A tryptophan on a helix of the target stood beside a stretch of β-strands bearing tyrosines and aspartates, giving the binding site both aromatic and acidic character. The target was a DUF3558 domain-containing protein from Streptomyces, possibly one domain of it, and the binder was a helical minibinder of 67 residues. Nothing was measured in the laboratory: all structures were computed, and each effect was judged from the predicted interface.

Target sequence: MRQLARVAATLASTVLVTLLTGCSEKVEAAPELPARICWDAFASKEVSPLLPPGKEAEFDTYSMRPFFPVEESEYATCVLQIDGAASFTADARRVDFEELVDWTTWEKLGPAPIDAGKKGIVWHNGAASYIVCEPSKGPDTPGKYIDMSLYVHDLPKKGDRAEESRRIFTDLMKQFVAFTQKELKCG

Starting binder sequence: MLSKKERKKAKKLFMKLAFELRRKKSVEDNEAVSLDDLRKEFKKSVPDADNPDEIFDDVYEDLKKKR

Modelled complex:
């Protein structure tokens, strides 16, 4: 009676699992990327696990080529778009004082500290770090605190996937810090 | 038409607002910064401009060409 109906549901589940494992699933891969992206700061194979599936990758940077043009730029941005939607963002800002490094948006997410830059944090869908980098001399000297962030929209907040994403963002932020120190010749 | 100096200031304002809005929206599900969001903030920052939408469009198109 009621028990037979439950047994029938169990049998249906078994059949579905077998068929689904044998069928061709839709490709759930990010599109092809150059080996390095965003000023060559990142190995794309390390970014790809964070990206949504899609057919076309395109970079939409508003401000510059190269990274922080000498003495006049306060902002650097690289936005990778997948099928027209912003998917991976790397950005940085120069500020004059440490107190202007503002992470209040991400601190509400309970981020964990990471060993990157002078201070670094990671959360389920991003990371931030800042460094001290004495600028080149000049009348328009940019700020010496380089406030960097990386983020991806719509990633899981909990579970094994979120743990993996935090590890990936930690490694990417270390790459971003190393790239920034080299490009700006931080001493 | 903006002068060279005014265009430089407008580009800097655009980049500042885009940076700030992206970070603000970075925690929202599927909520990347739209051009409409950025346009609204840009217009608030130039209240005395006669043609703020035209300025926004010119700056946005100019920034896109630098790819």
């Amino acid at each position: 009676m009621r028990q037979l109906a439950r047994v029938a549901a169990t049998l249906a589940s078994t059949v579905l699992v077998t068929l689904l494992t044998g069928c061709s699933e839709k490709v759930e891969a990010a599109p092809e990327l150059p080996a390095r992206i965003c000023w060559d700061a990142f190995a794309s194979k390390e970014v790809s696990p964070l990206l949504p599936p899609g057919k076309e990758a395109e970079f939409d940077t508003y401000s510059m080529r190269p990274f922080f043009p000498v003495e006049e730029s306060e902002y650097a941005t690289c936005v990778l778009q997948i099928d027209g939607a912003a998917s991976f963002t790397a950005d940085a800002r120069r500020v004059d004082f440490e107190e202007l490094v503002d992470w209040t948006t991400w601190e509400k997410l309970g981020p964990a500290p990471i060993d990157a830059g002078k201070k670094g944090i990671v959360w389920h869908n991003g990371a931030a770090s800042y460094i001290v980098c004495e600028p080149s001399k000049g009348p328009d000297t940019p700020g010496k605190y380089i406030d960097m962030s990386l983020y991806v929209h719509d990633l899981p907040k909990k579970g094994d996937r979120a743990e993996e994403s935090r590890r990936i963002f930690t490694d990417l932020m270390k790459q971003f810090v190393a790239f920034t120190q080299k490009e700006l010749k931080c001493g | 038409m903006l002068s060279k100096k005014e265009r430089k200031k407008a580009k800097k304002l655009f980049m500042k607002l885009a940076f700030e809005l992206r970070r603000k929206k970075s925690v929202e599900d599927n909520e990347a910064v739209s051009l409409d969001d950025l346009r609204k903030e840009f217009k608030k920052s130039v209240p005395d401009a006669d043609n703020p939408d035209e300025i926004f469009d010119d700056v946005y198109e100019d920034l896109k060409k630098k790819r």

Each variant was compared with the parent sequence, meaning the best design up to that point. Replacements always refer to the binder.

## Variant 1: positions 23 and 27

With arginine 23 to leucine and valine 27 to isoleucine, the binder was predicted to bind far less tightly. In the parent, Arg23 of the first helix formed salt bridges with target Asp91 and Asp147, hydrogen-bonded to Ser149 and lay against Trp106. Binder Val27 rested on target Thr105 and Leu109. The variant could not be placed reliably, so its contacts were unknown. Leucine offered neither charge nor side-chain hydrogen bonds, a plausible cause, although isoleucine may have contributed.

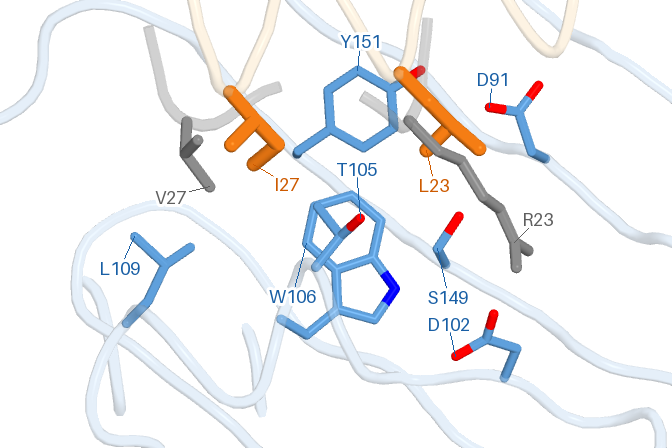
Arginine 23 to leucine and valine 27 to isoleucine near target Asp91, Trp106 and Leu109, with old side chains gray, new ones orange and target residues blue. Dashes in these pictures mark polar contacts in a single prediction; the text follows the consensus of the predictions, so the two can differ.

## Variant 2: positions 23 and 27

The mutant carrying arginine 23 to histidine and valine 27 to isoleucine was classified as strongly affinity-reducing in the prediction. Again, no dependable binding geometry emerged. Histidine can form hydrogen bonds, but it is shorter than arginine and mostly uncharged at neutral pH, making it an unlikely partner for both target aspartates. The accompanying isoleucine still left the cause ambiguous.

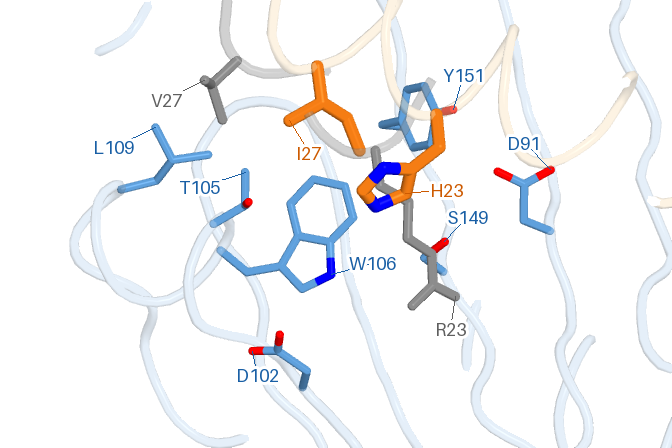
Arginine 23 to histidine and valine 27 to isoleucine, with target Asp91, Thr105, Trp106 and Ser149.

## Variant 3: positions 19 and 22

For phenylalanine 19 to alanine with arginine 22 to phenylalanine, the result was a sharp deterioration in predicted binding. In the first helix, Phe19 had covered target Tyr75, Asp91, Ala92 and Arg93, while Arg22 had hydrogen-bonded to target Thr77 and leaned on Val79. The variant's position on the target was uncertain. Either the lost bulk at 19 or the exchange of a flexible cation for a nonpolar ring at 22 could have been responsible.

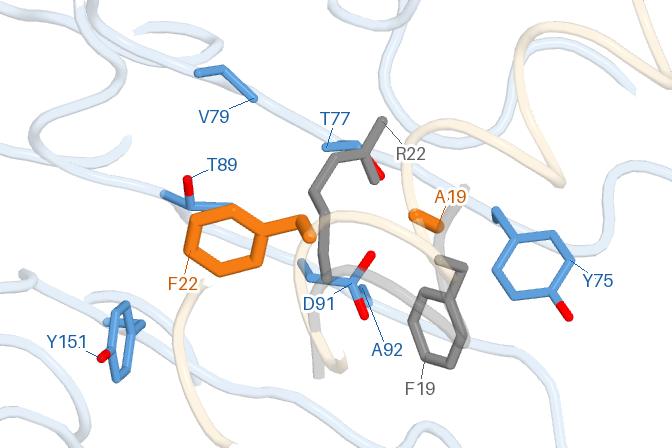
Phenylalanine 19 to alanine and arginine 22 to phenylalanine, with target Tyr75, Thr77, Val79 and Asp91.

## Variant 4: position 23

When arginine 23 to serine was engineered into the binder, the target was expected to find it a much looser partner. This replacement alone left the complex without a credible arrangement. Serine was polar but presumably too short, and lacked the charge, to engage target Asp91 and Asp147. Losing Arg23 could therefore have sufficed to explain the first two variants.

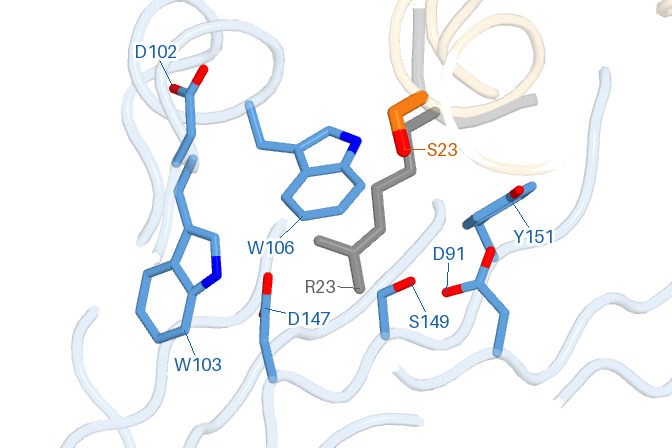
Arginine 23 to serine, laid onto the parent's pose, with target Asp91, Trp106, Asp147 and Ser149.

## Variant 5: position 26

Once serine 26 to lysine was introduced, the design became a far weaker binder in the model. Ser26, late in the first helix, had hydrogen-bonded to target Trp106, made a backbone hydrogen bond to Asn125 and sat against Tyr151. The lysine variant had no trustworthy placement. A long, charged side chain probably did not fit where a small hydroxyl had nestled among aromatic rings.

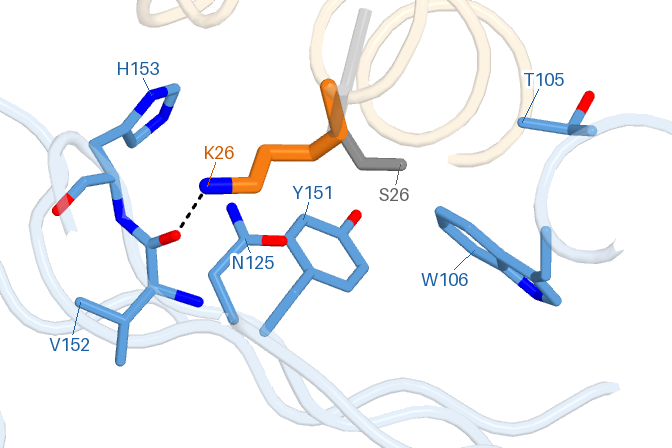
Serine 26 to lysine, with target Trp106, Asn125 and Tyr151.

## Variant 6: positions 14 and 22

With phenylalanine 14 to asparagine and arginine 22 to asparagine, the binder appeared in the prediction to bind much less tightly. Phe14 of the first helix had lain against target loop residue Tyr62, and Arg22 had reached Thr77 and Val79. How the shorter amides would sit was unresolved. A second large loss involving Arg22 suggested that its length or charge mattered, but neither variant isolated it.

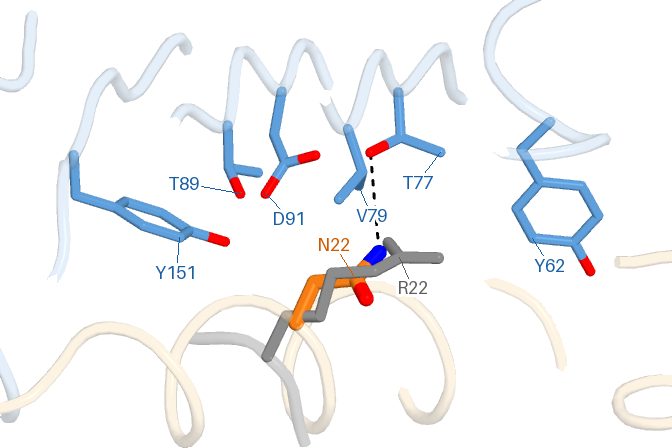
Arginine 22 to asparagine, with target Thr77, Val79 and Asp91.

## Variant 7: position 27

The mutant with valine 27 to alanine was classified as affinity-enhancing by the computation and became the parent sequence. Valine had pressed against target Thr105 and Leu109, whereas alanine only grazed these residues and Trp106. Contacts alone did not explain the gain. Alanine favors helices more than β-branched valine does, and its smaller size may also have eased the approach to the target helix.

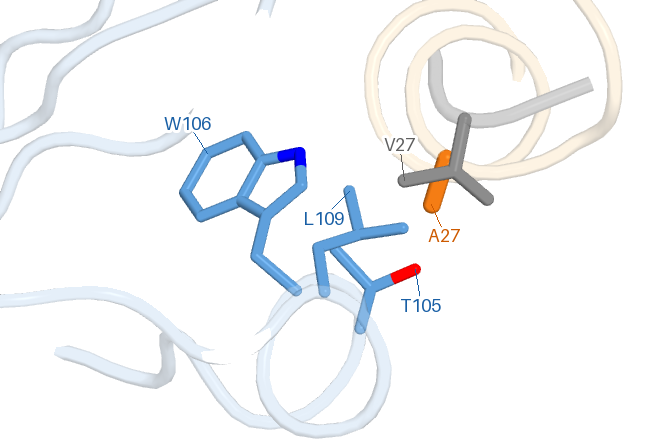
Valine 27 to alanine, with target Thr105, Trp106 and Leu109.

## Variant 8: positions 19 and 64

For phenylalanine 19 to valine with lysine 64 to arginine, the outcome was improved predicted binding, and both joined Ala27 in the parent sequence. Val19 kept contact with target Tyr75 and Asp91, gave up Ala92 and Arg93, and gained Thr77. In the third helix, Lys64 had brushed target Thr61, and Arg64 lightly met Glu58, Asp60, Thr61 and Tyr62.

The binder also shifted: its Lys8 reached target Glu71, Met15 met Ala76, and Glu20 hydrogen-bonded to Tyr75. The smaller valine may have allowed this reseating, but the two replacements could not be credited separately.

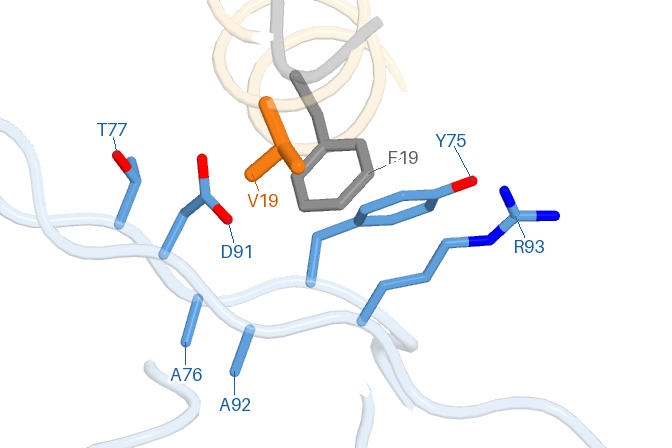
Phenylalanine 19 to valine, with target Tyr75, Thr77, Asp91 and Arg93.

## Variant 9: position 23

When arginine 23 to histidine was built into this parent, the target was predicted to find it a far looser partner. Arg23 had retained its earlier interactions and now also hydrogen-bonded to the backbone of target Asp147 and, through its own backbone, to Tyr151. With histidine, no convincing complex was obtained. Together with the serine result, this implied that the site required a long, positively charged hydrogen-bond donor.

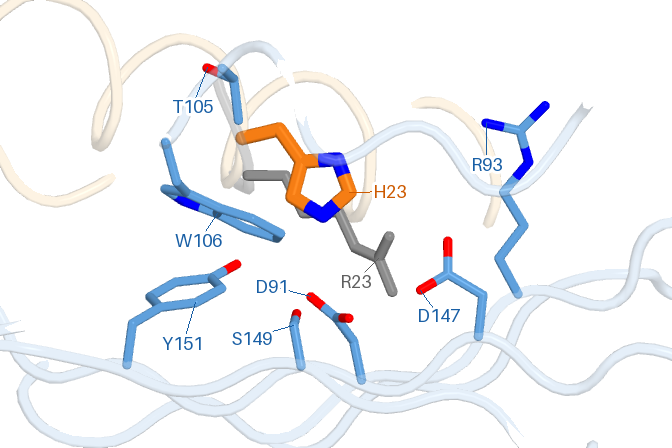
Arginine 23 to histidine, laid onto the parent's pose, with target Asp91, Trp106, Asp147 and Ser149.

## Variant 10: positions 31 and 63

Once glutamate 31 to arginine and leucine 63 to phenylalanine were introduced, the design was predicted to be neither appreciably tighter nor weaker, and the parent was kept. Binder loop position 31 only skimmed target His153 with either charge. In the third helix, Phe63 packed against target Tyr62 and Val70, which leucine had scarcely reached. This fuller contact brought no net benefit in this pairing.

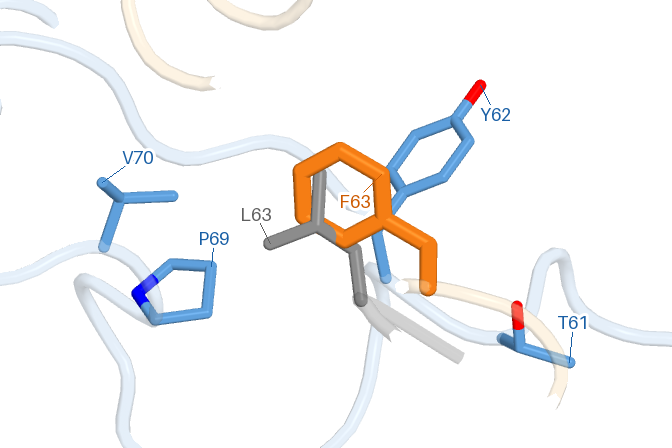
Leucine 63 to phenylalanine, with target Tyr62 and Val70.

## Variant 11: position 12

With lysine 12 to arginine, the binder was modelled as binding about as tightly as before, and the replacement was not retained. Both side chains lay against target Glu72 from the first helix. Arginine added a salt bridge to Glu74, and binder Arg64 settled against target Thr61. Ion pairs on surface loops compete with water, which may explain why the new one added little.

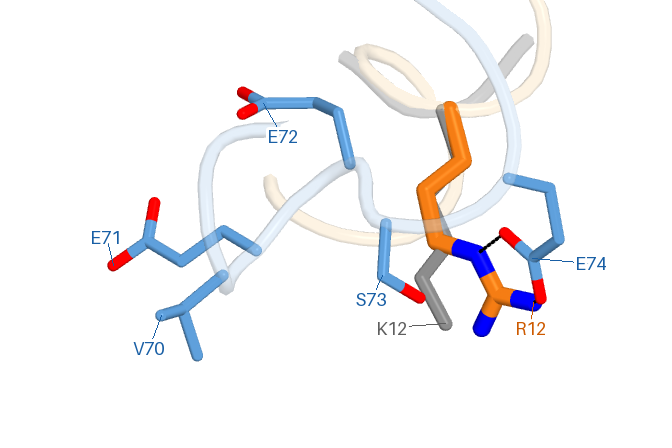
Lysine 12 to arginine, with target Glu72 and Glu74.

## Variant 12: positions 62 and 63

The mutant combining aspartate 62 to alanine and leucine 63 to phenylalanine was classified as roughly affinity-neutral in the prediction and was set aside. Binder position 62, in the third helix, made no persistent target contact in either form. Phe63 again lay more fully on target Tyr62 and Val70, but binder Asp29 lost a salt bridge to target Lys157. These differences may have offset each other.

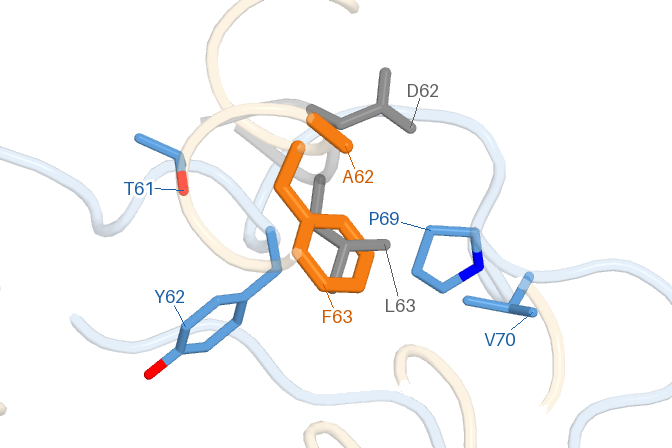
Aspartate 62 to alanine and leucine 63 to phenylalanine, with target Tyr62 and Val70.

## Variant 13: positions 15 and 20

For methionine 15 to lysine with glutamate 20 to lysine, the finding was a steep decline in predicted binding. Met15 had packed against target Pro69, Tyr75 and Ala76, and Glu20, on the same helix, had hydrogen-bonded to Tyr75. The variant could not be positioned with confidence. One lysine brought charge to a largely nonpolar patch and the other removed a hydrogen-bond acceptor, so either could have disrupted the contacts around target Tyr75.

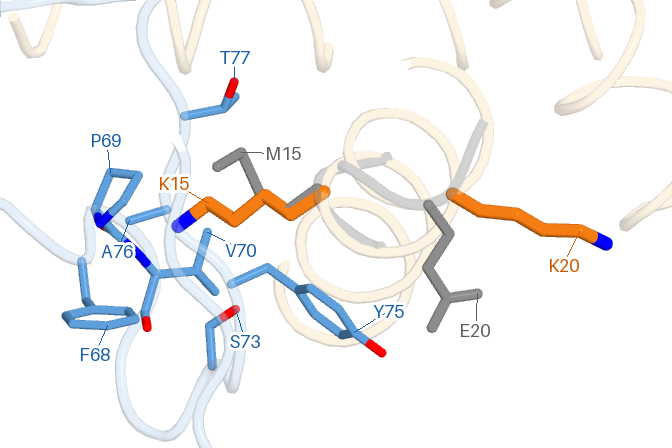
Methionine 15 to lysine and glutamate 20 to lysine, laid onto the parent's pose, with target Pro69, Tyr75 and Ala76.

## Variant 14: positions 27 and 32

When alanine 27 to isoleucine and alanine 32 to glutamate were engineered in, the target was expected to find the binder a looser partner. Ala27 had made a backbone hydrogen bond to target Lys108, whereas Ile27 lay against Trp106, Trp123 and Tyr151. Binder loop position 32 exchanged target Ala86 for Ala85 and His153.

Elsewhere, binder Arg23 and Ser26 lost their backbone hydrogen bonds to target Tyr151 and Asn125, respectively, and Asp29 lost its salt bridge to Lys157. Bulk at 27 may have displaced these neighbors, consistent with the earlier preference for alanine, although an effect of glutamate was not excluded.

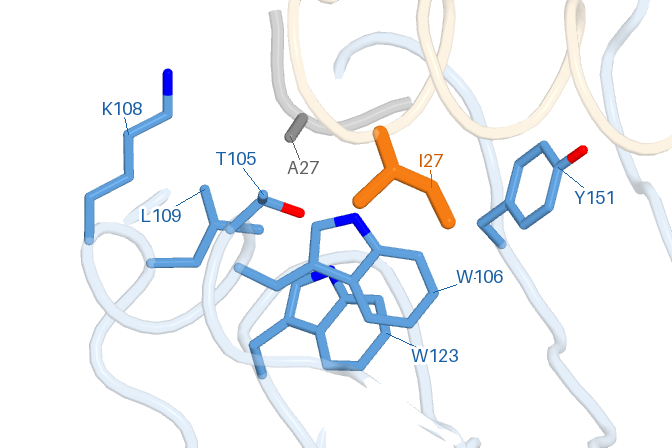
Alanine 27 to isoleucine, with target Trp106, Lys108, Trp123 and Tyr151.

## Variant 15: positions 32 and 66

Once alanine 32 to glutamine and lysine 66 to leucine were introduced, the computed binding was essentially neither tighter nor weaker, and the parent stood. Gln32 kept alanine's contact with target Ala86, hydrogen-bonded to its backbone and reached His153. Leu66, in the third helix, met target Pro69, whereas lysine had had no lasting partner. Binder Glu28 also gained a salt bridge to target Lys108, and Asn30 a backbone hydrogen bond to Asp154. The contacts did not reveal why these additions left the outcome unchanged.

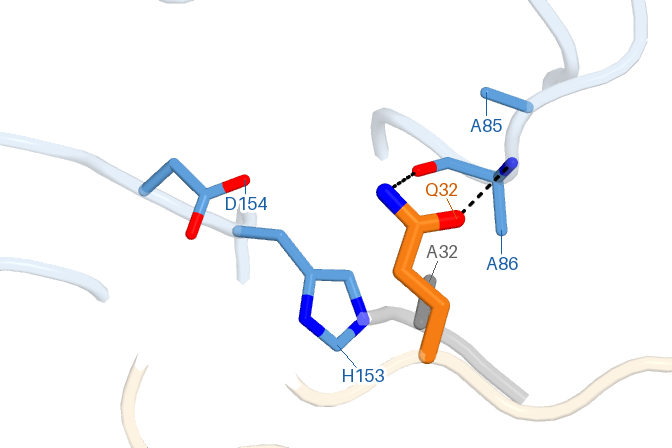
Alanine 32 to glutamine, with target Ala86, His153 and Asp154.

## Variant 16: positions 14 and 63

With phenylalanine 14 to histidine and leucine 63 to phenylalanine, the binder was predicted to bind more tightly, and both were retained. Phe14 no longer had a consistent contact in the parent, whereas His14 packed against target Tyr62 and hydrogen-bonded to it. Phe63 turned leucine's glancing contacts into packing on target Tyr62, Met64 and Val70. Binder Ala18 and Leu38 also met target Tyr62, and binder Tyr60 hydrogen-bonded to Thr61. Meanwhile, binder Arg22 lost contact with target Tyr151, and Ser26 lost its backbone bond to Asn125.

Because two earlier variants containing Phe63 were neutral, the polar histidine ring, alone or together with Phe63, was a plausible source of the gain. Neither replacement was tested singly.

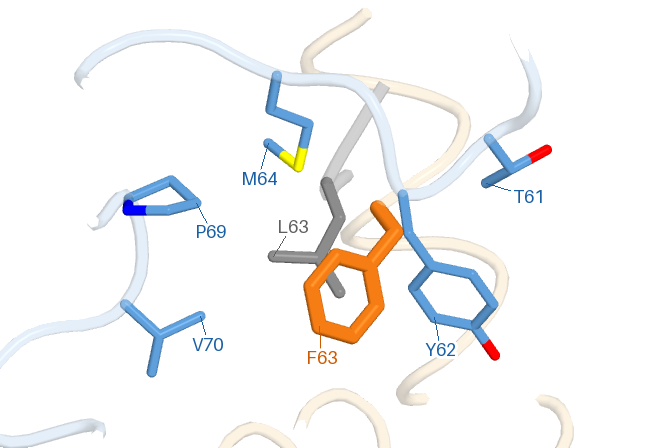
Leucine 63 to phenylalanine, with target Tyr62, Met64 and Val70.

## Final design and site preferences

Variant 16 was the best design overall, carrying His14, Val19, Ala27, Phe63 and Arg64. Its interface was modelled with confidence, and its predicted binding was far better than that of the starting design.

Final binder sequence: MLSKKERKKAKKLHMKLAVELRRKKSAEDNEAVSLDDLRKEFKKSVPDADNPDEIFDDVYEDFRKKR

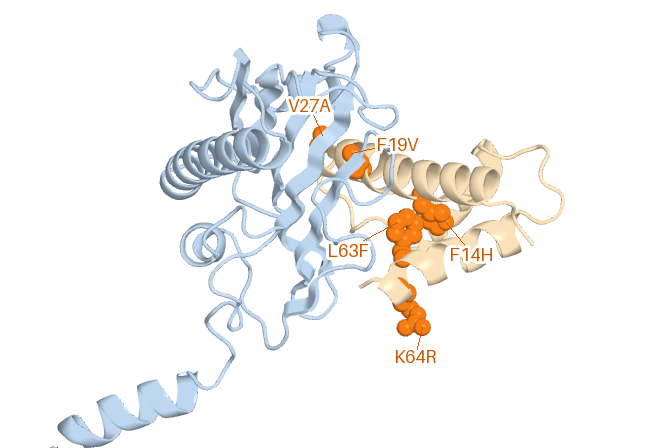
The final complex, with the target pale blue, the binder pale orange and side chains that differ from the start as orange spheres.

The predictions favored a first helix anchored by Arg23, whose long, charged side chain joined target Asp91, Asp147 and Ser149 beside Trp106. Next to it they favored small residues: serine at 26 for its hydrogen bond to target Trp106, and alanine at 27.

With less certainty, since the evidence came from paired replacements, they favored Met15, Val19 and Glu20 around target Tyr75. These supplied nonpolar packing and a hydrogen-bond acceptor, with Glu20 finally pairing with target Arg93 as well. The same caution applied to keeping Arg22, which ended in a salt bridge with target Asp60, and to surrounding target Tyr62 with a hydrogen-bonding ring at 14 and an aromatic ring at 63.

The predictions argued against shortening or neutralizing Arg23, placing lysine at 26, putting lysines at both 15 and 20, and adding β-branched bulk at 27. Variants that added contacts at binder positions 12, 32 and 66 offered no clear predicted advantage.